Mutating a minibinder against a TFIIS central domain-containing protein

The target was a TFIIS central domain-containing protein from Plectus sambesii.

Target sequence: EVGLPRTDSIASNMSDVSQDGSSSRKASPPTPTVRQTAIPPRPLEGDEVRVKCAKMLVDALKCGDMPDGTLDPEDLAARIEEKLFDSHRGTTDKYKASLRSRVFNLRDKKNPALRENVLTGVVAPERFAVMTT

Starting binder: SEEELRRRLEERVSLLQGADDWDELFEKPETRRAPYEMYRDLRTNPEYYRLFRERLGFSEEDLDFFVEMLEEAIQSYEAKAAAAGESPAALQ

Predicted structure:
Amino acid sequence: EVGLPRTDSIASNMSDVSQDGSSSRKASPPTPTVRQTAIPPRPLEGDEVRVKCAKMLVDALKCGDMPDGTLDPEDLAARIEEKLFDSHRGTTDKYKASLRSRVFNLRDKKNPALRENVLTGVVAPERFAVMTT
Amino acid sequence: SEEELRRRLEERVSLLQGADDWDELFEKPETRRAPYEMYRDLRTNPEYYRLFRERLGFSEEDLDFFVEMLEEAIQSYEAKAAAAGESPAALQ
């Protein structure tokens, strides 16, 4: 029939009970998440973002003339991207904002020397990644 | 006209290349509409898209990803504004 009874009964409790020892020691703790709250729509994240960002940096480094003594643009781009990832603690909003700025600065027609200096190692990619404008 | 689109493009490129990061653009009333208008033009105006690609030398793949990142940046700003109880001024 319709559930009626409420048991407002007595708590017989054992507030100081040891942890559950019958569970195996293989208990999996909850996986930490980067986000504590839901944020819809979901931002761009993960390894795919890093791959595409590194490609954008490669393409930006290669967007003009390649001076004598050019280092490997793929290696340079990877080092820039890794520094951005580490400095901003993942593919965060700051990582993405900084990545976009570096790409545009490498493509700046009014300052081709910056791109050339990164290509030749005069400006280390790790330093370029954190330079301010 | 194409001349108007080129002027608009140069203004936005200069603004973006002068910023240390794009959060700066959203923080000031005088610059915060620029990301929205750039996004709109890139998504809705094929001539603007072409001019942007040519000016900065983007491949279609790279520019499409850039547009995706710009959309996400706009959505992130709007979420922060909503959490603070504000209407985003650029969308009013």

Nothing was tested at the bench, so all structures and effects on binding described here are computed predictions.

Step 1. S76Y left the modelled interaction essentially unchanged. Ser76, in the binder's fifth helix, had hydrogen-bonded to target Asp93, whereas the tyrosine only grazed it. Binder Lys80 also lost its salt bridge to Asp93, while binder Trp22 gained contact with target Ser101. The polar links to Asp93 therefore seemed dispensable. The starting design remained the incumbent.

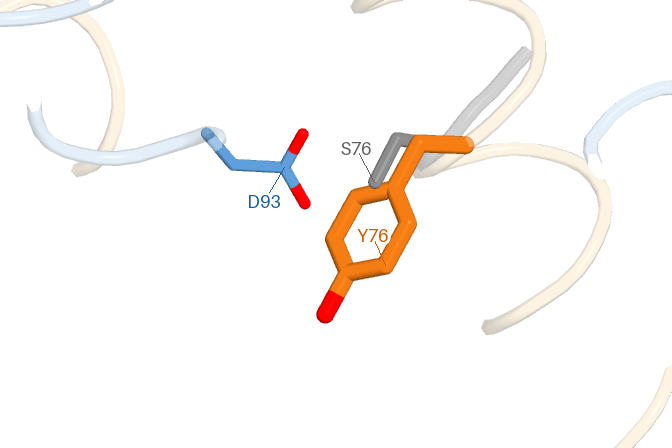
S76Y beside target Asp93, with the old binder laid onto the new pose, the old side chain gray, the new one orange and target residues blue. These views use one predicted model apiece and draw its polar contacts as dashes; a bond that most other predictions lack is treated as absent in the text.

Step 2. F66V was predicted to bind worse. Phe66, also in the fifth helix, had rested against target Arg100 and Phe104, but valine reached neither and touched target Met56 instead. A short, branched side chain probably could not span the space that the ring had filled. The incumbent kept its phenylalanine.

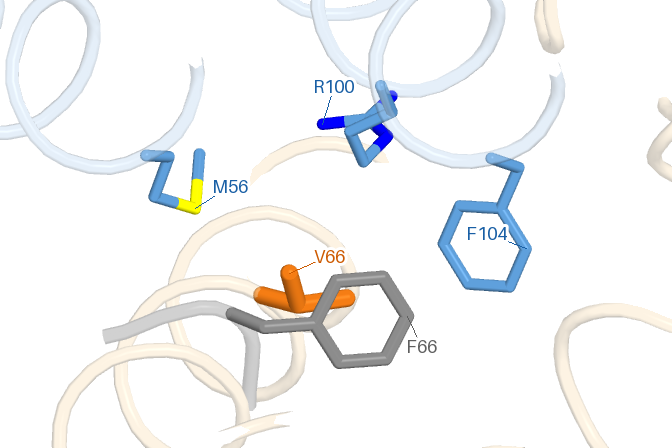
F66V with target Met56, Arg100 and Phe104.

Step 3. With E68Q, the modelled interaction got weaker, and the mutation was dropped. Glu68 had lain against target Leu44, whereas glutamine found no steady partner, and binder Met69 and Glu72 came away from that leucine too. The two side chains are close in size, which points to the lost charge, but Glu68 had made no salt bridge to the target and the contacts left the cause unclear.

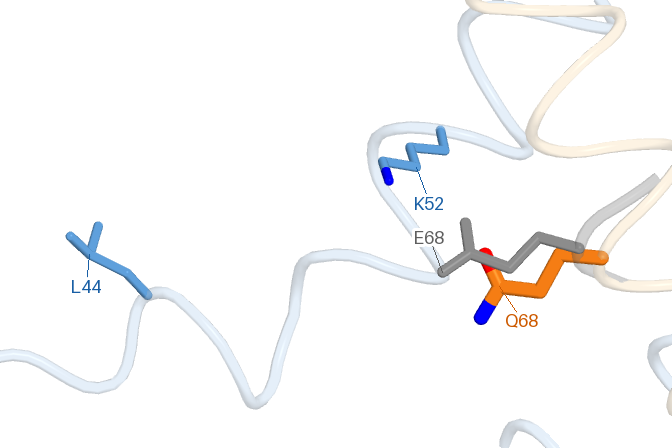
E68Q with target Leu44 and Lys52.

Step 4. The predicted effect of E72M/S76N was strongly negative. Binder Glu72 had contacted target Leu44 and formed a salt bridge with Lys96; methionine merely brushed the lysine. Asn76 preserved the hydrogen bond to target Asp93, while binder Phe66 lost touch with target Phe104. The missing salt bridge was a plausible cause, though this step could not separate the mutations. Neither was kept.

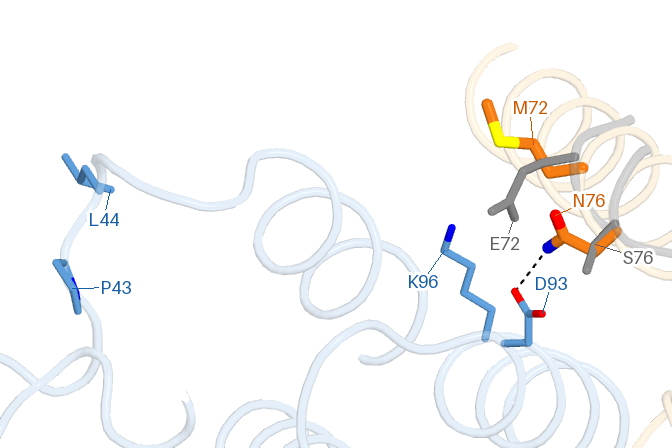
E72M/S76N with target Pro43, Leu44, Asp93 and Lys96.

Step 5. D23S/E61I made the modelled interaction much weaker. Asp23, in the binder's second helix, had paired with target Lys94, and Glu61, in the fifth, with target Lys55. Both salt bridges disappeared, as did the one from binder Asp62 to Lys55. A new bridge from binder Arg55 to target Asp108 evidently did not compensate. Removing acids that faced lysines probably hurt, in unknown shares, and the incumbent stood.

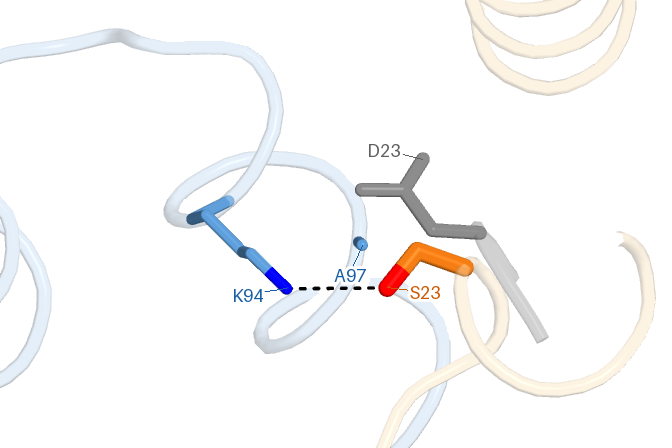
D23S with target Lys94 and Ala97.

Step 6. E72I was predicted to bind worse and was set aside. Like methionine in step 4, isoleucine gave up the salt bridge to target Lys96 and the contact with Leu44. With no second mutation to confuse matters, this suggested that glutamate suited the site, its aliphatic stem lying against the leucine and its carboxylate meeting the lysine.

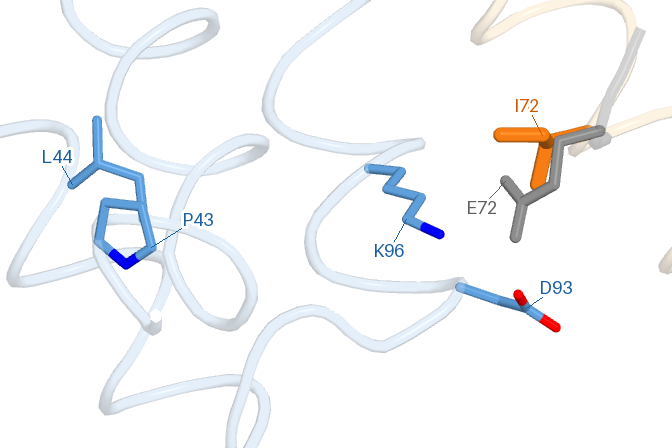
E72I with target Pro43, Leu44, Asp93 and Lys96.

Step 7. For F58L, the predicted effect was large and negative. Phe58, in the loop between the binder's fourth and fifth helices, had covered target Val103, Phe104 and Arg107, and leucine retained only the arginine. The nearby salt bridge from binder Glu61 to target Lys55 also went. Leucine may have fitted this patch poorly despite being hydrophobic. Phe58 stayed.

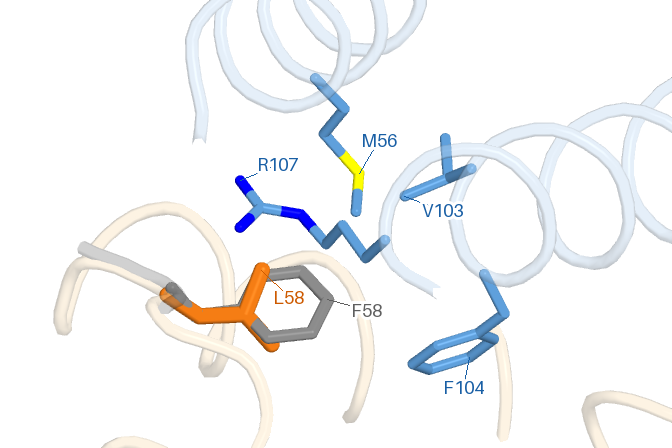
F58L with target Met56, Val103, Phe104 and Arg107.

Step 8. D20P/F65H weakened the modelled interaction greatly, and the pose shifted. Binder Asp20, in the loop after the first helix, had hydrogen-bonded to target Ser101 and Arg102 through its backbone, and also to Thr133. Proline, which lacks an amide hydrogen, kept only the Arg102 bond and a contact with Thr132. Binder Phe65 had nestled among target Leu44, Val49, Lys52, Cys53 and Met56, but the more polar histidine touched only Lys52. Either loss could have been costly, and both mutations were discarded.

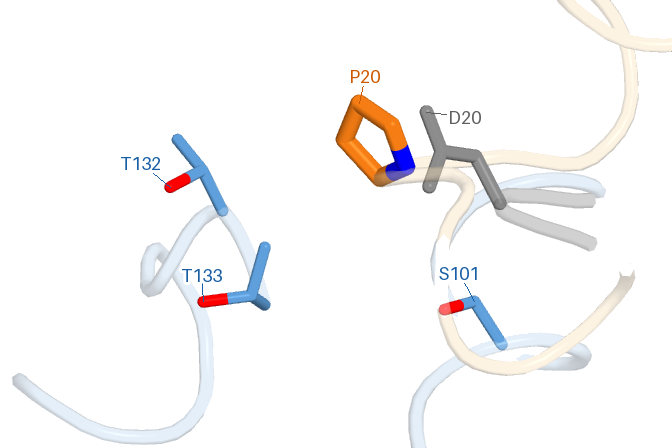
D20P with target Ser101, Thr132 and Thr133.

Step 9. S76E had a negative predicted effect. The serine's hydrogen bond to target Asp93 gave way to a carboxylate pressed close to another carboxylate. Since tyrosine had lost the same bond without penalty, charge repulsion was the likelier explanation. The incumbent was unchanged.

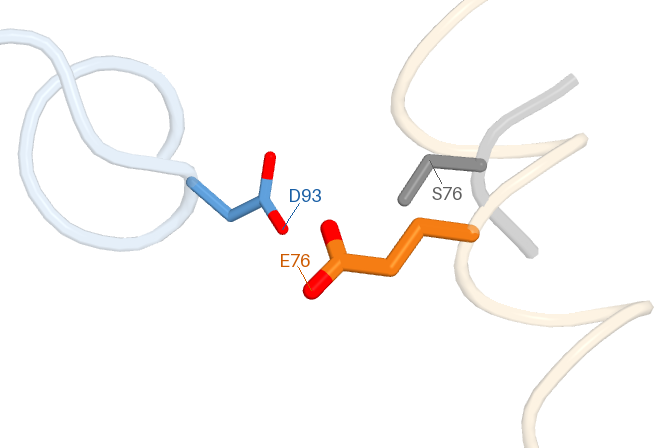
S76E beside target Asp93.

Step 10. F65Y was predicted to bind about as well as the incumbent, which stayed in place. Tyrosine held on to target Leu44, Lys52 and Met56 but not Val49 or Cys53, so a six-membered aromatic ring seemed adequate even with an added hydroxyl. Binder Met69 and Glu72 again left Leu44, here at no evident cost, which argued against blaming earlier setbacks on those contacts alone.

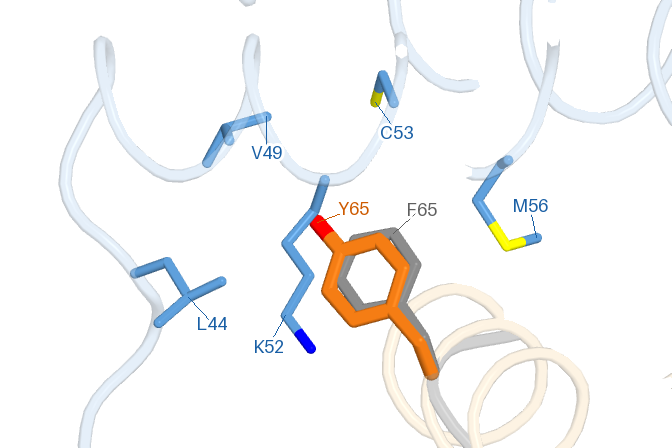
F65Y with target Leu44, Val49, Lys52, Cys53 and Met56, the old binder laid onto the new pose.

Step 11. Under D21H/D23Y, the modelled interaction became weaker. Both binder aspartates had formed salt bridges with target Lys94. His21 instead hydrogen-bonded to target Ser98, and Tyr23 lay against the lysine without offering a countercharge. Despite new contacts nearby, including a backbone hydrogen bond from binder Gly18 to target Thr133, leaving Lys94 without an acid appeared unfavorable. The pair was not retained.

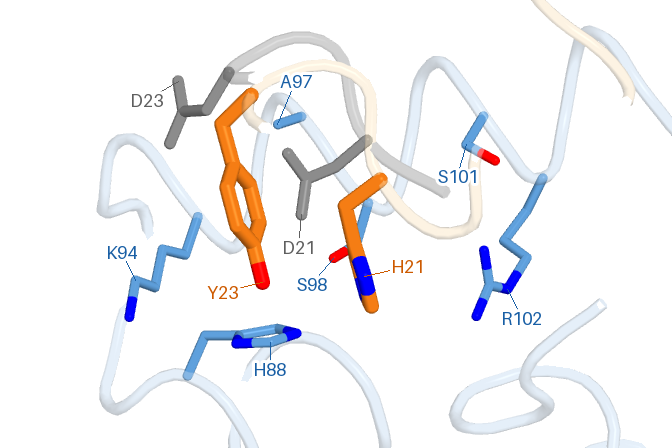
D21H/D23Y with target His88, Lys94, Ala97, Ser98, Ser101 and Arg102.

Step 12. R55Y had a positive predicted effect. Arg55, in the binder's fourth helix, had hardly touched target Lys109, whereas Tyr55 hydrogen-bonded to it through the backbone. Binder Asp20 meanwhile lost its bond to target Arg102. Because the new bond used the main chain, the side chain probably helped indirectly, with the loss of a positive charge letting the helix settle against a lysine-bearing loop. This design became the incumbent.

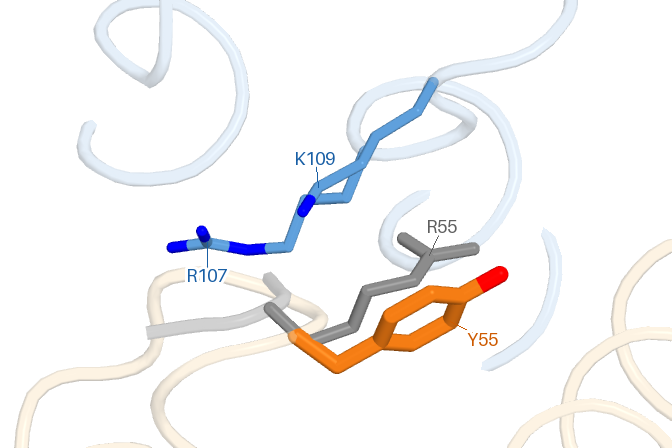
R55Y with target Arg107 and Lys109.

Step 13. E61Y/F65L was predicted to bind much worse than the new incumbent. Tyr61 still lay against target Lys55 but could not form the salt bridge, and Leu65 kept target Leu44, Lys52 and Met56 while losing Cys53. The tolerated tyrosine of step 10 had touched those same residues, so any cost from leucine presumably lay in how well it filled the site. The lost charge might equally have been responsible. Neither mutation went forward.

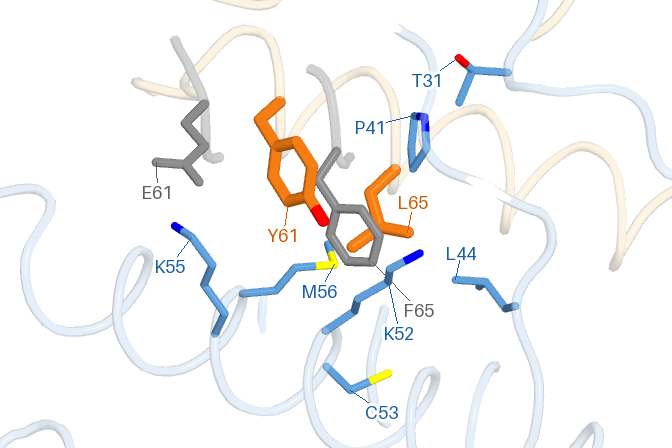
E61Y/F65L with target Thr31, Pro41, Leu44, Lys52, Cys53, Lys55 and Met56.

Step 14. With P35I/L56M, the modelled interaction got stronger. Position 35, in the binder's third helix, had no steady target contact before or after. Binder Met56, in the fourth helix, reproduced the leucine's contacts with target Phe104 and Arg107, including the backbone hydrogen bond to the arginine. The gains came elsewhere: the backbones of binder Gly18 and Ala19 bonded to target Asn105, and Asp20 recovered its bond to target Arg102. Some packing was lost, including binder Phe58 on target Phe104. Replacing a helical proline or introducing a flexible methionine may have reseated the binder, but neither was tested alone. Both joined Tyr55 in the incumbent.

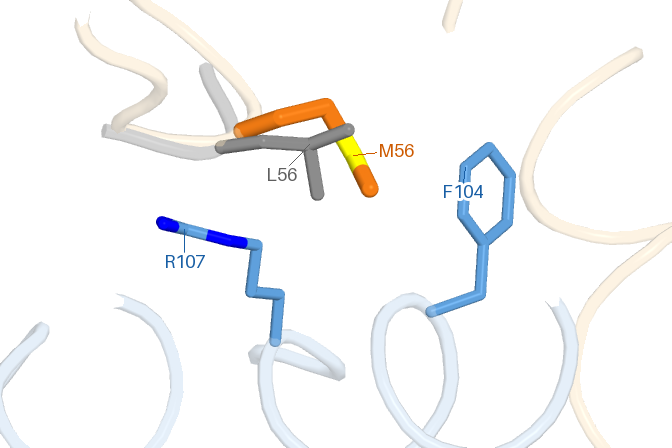
L56M with target Phe104 and Arg107.

Step 15. The predicted effect of F58W/A82H was sharply negative, and the pose moved. Trp58 left target Val103, reached Phe104 and Lys109, and hydrogen-bonded to the backbone of Arg107. However, binder Gln17 lost its hold on target Phe104, and Gly18 its bond to target Asn105. Position 82 had no steady target contact as either residue. The bulky indole may have levered the binder out of place, although a contribution from His82 could not be excluded. The incumbent stood.

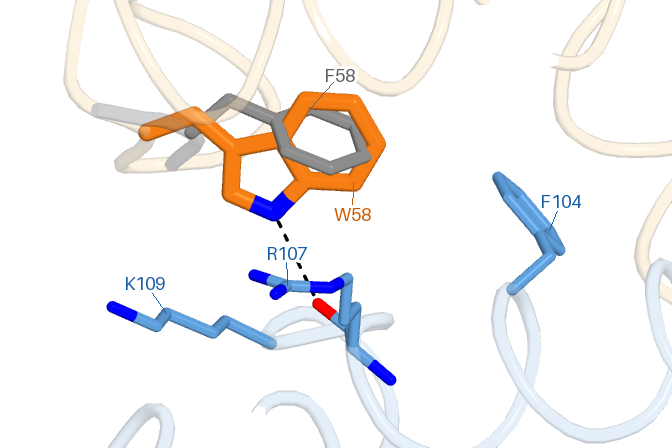
F58W with target Phe104, Arg107 and Lys109, the old binder laid onto the new pose.

Step 16. Y39W/F58M made no appreciable difference to predicted binding and was not adopted. Position 39, in the binder's third helix, made no steady target contact either way. Met58 lost target Val103 and kept only Arg107, leaving it with the same partner as leucine in step 7, so the contacts did not explain the different outcomes. Methionine's flexibility, the accompanying tryptophan or the altered incumbent might have accounted for it.

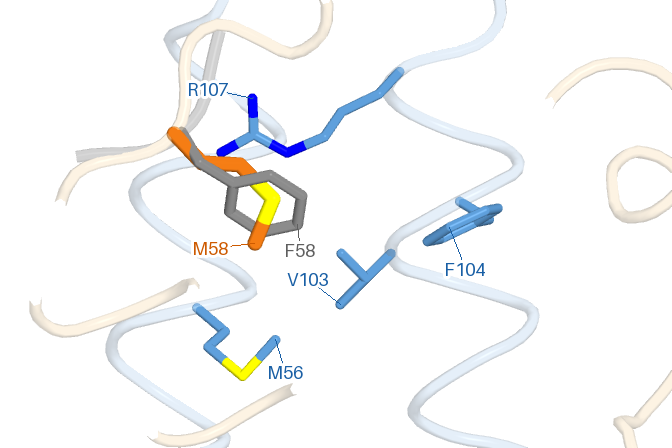
F58M with target Met56, Val103, Phe104 and Arg107.

Step 17. Y55R weakened the modelled interaction and shifted the pose. Binder Tyr55 had both rested on target Lys109 and bonded to it through the backbone; the restored arginine did neither and sat close to the like charge of target Lys110. This reversal supported the reading of step 12, that a cation was poorly suited to this spot. Tyr55 was retained.

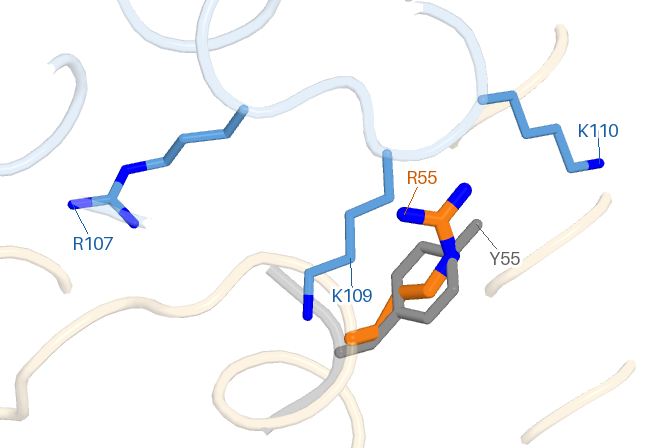
Y55R with target Arg107, Lys109 and Lys110.

Step 18. E78D was neutral in its predicted effect. Neither acid made steady contact with the target from this position in the binder's fifth helix, so shortening the side chain while keeping its charge had little to disturb. The incumbent was kept.

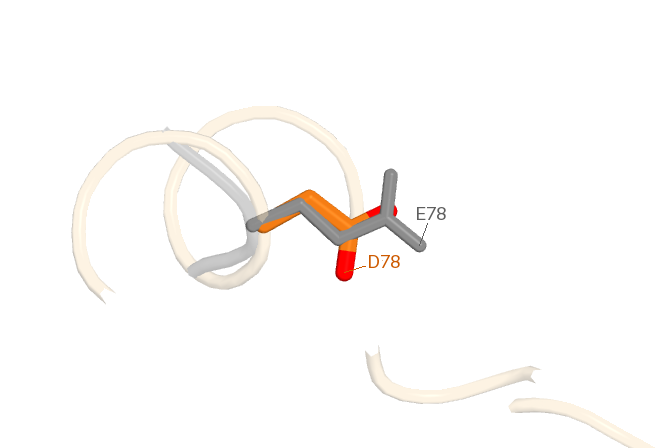
E78D, with the old binder laid onto the new pose and no target residue near enough to be drawn.

The best design overall was the one from step 14, carrying P35I/R55Y/L56M. It was predicted to bind much better than the starting design, with a confidently modelled interface.

Final binder: SEEELRRRLEERVSLLQGADDWDELFEKPETRRAIYEMYRDLRTNPEYYRLFREYMGFSEEDLDFFVEMLEEAIQSYEAKAAAAGESPAALQ

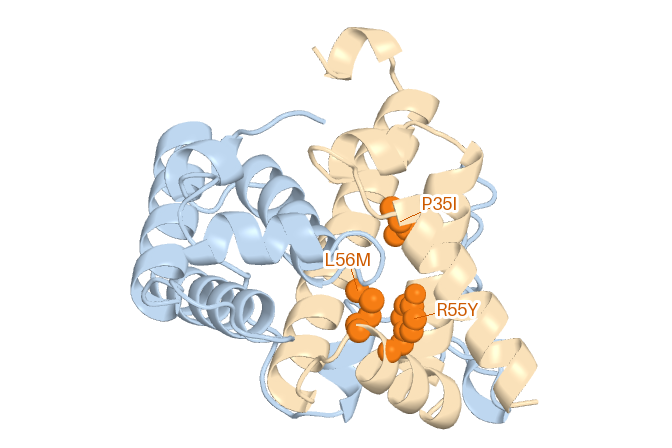
The final complex, with the target pale blue, the binder pale orange and the side chains that differ from the start as orange spheres.

For this target, the predictions favored hydrophobic cover on two patches. Around target Phe104 gathered binder Val13, Leu16, Trp22, Met38, Met56 and Phe66, with Phe58 alongside on target Val103 and Arg107. The patch formed by target Leu44, Val49, Cys53 and Met56 took binder Phe65, with Met69 beside it. Phenylalanine was preferred to valine at 66, and phenylalanine or tyrosine suited 65. At 58, phenylalanine was the safest choice: methionine was tolerated in one pairing, while leucine alone and tryptophan in a pair fared badly.

Around these patches, the predictions favored binder acids facing target lysines: Glu72 for Lys96, Asp23 for Lys94, and Glu61 and Asp62 for Lys55, although only Glu72 was tested alone. Glu68 was also preferred to glutamine. The binder loop from Gln17 to Asp20 supplied hydrogen bonds, largely from its backbone, to target Ser101, Arg102, Phe104, Asn105 and Thr133, making proline there a risk. Near target Lys109 and Lys110, tyrosine was favored over arginine at binder position 55, and Ile35 with Met56 helped as a pair. The changes to avoid, by these predictions, were stripping the acids from the target's lysines, shrinking the ring at 66, and placing like charges together, whether a cation at binder position 55 or an acid at 76 facing target Asp93.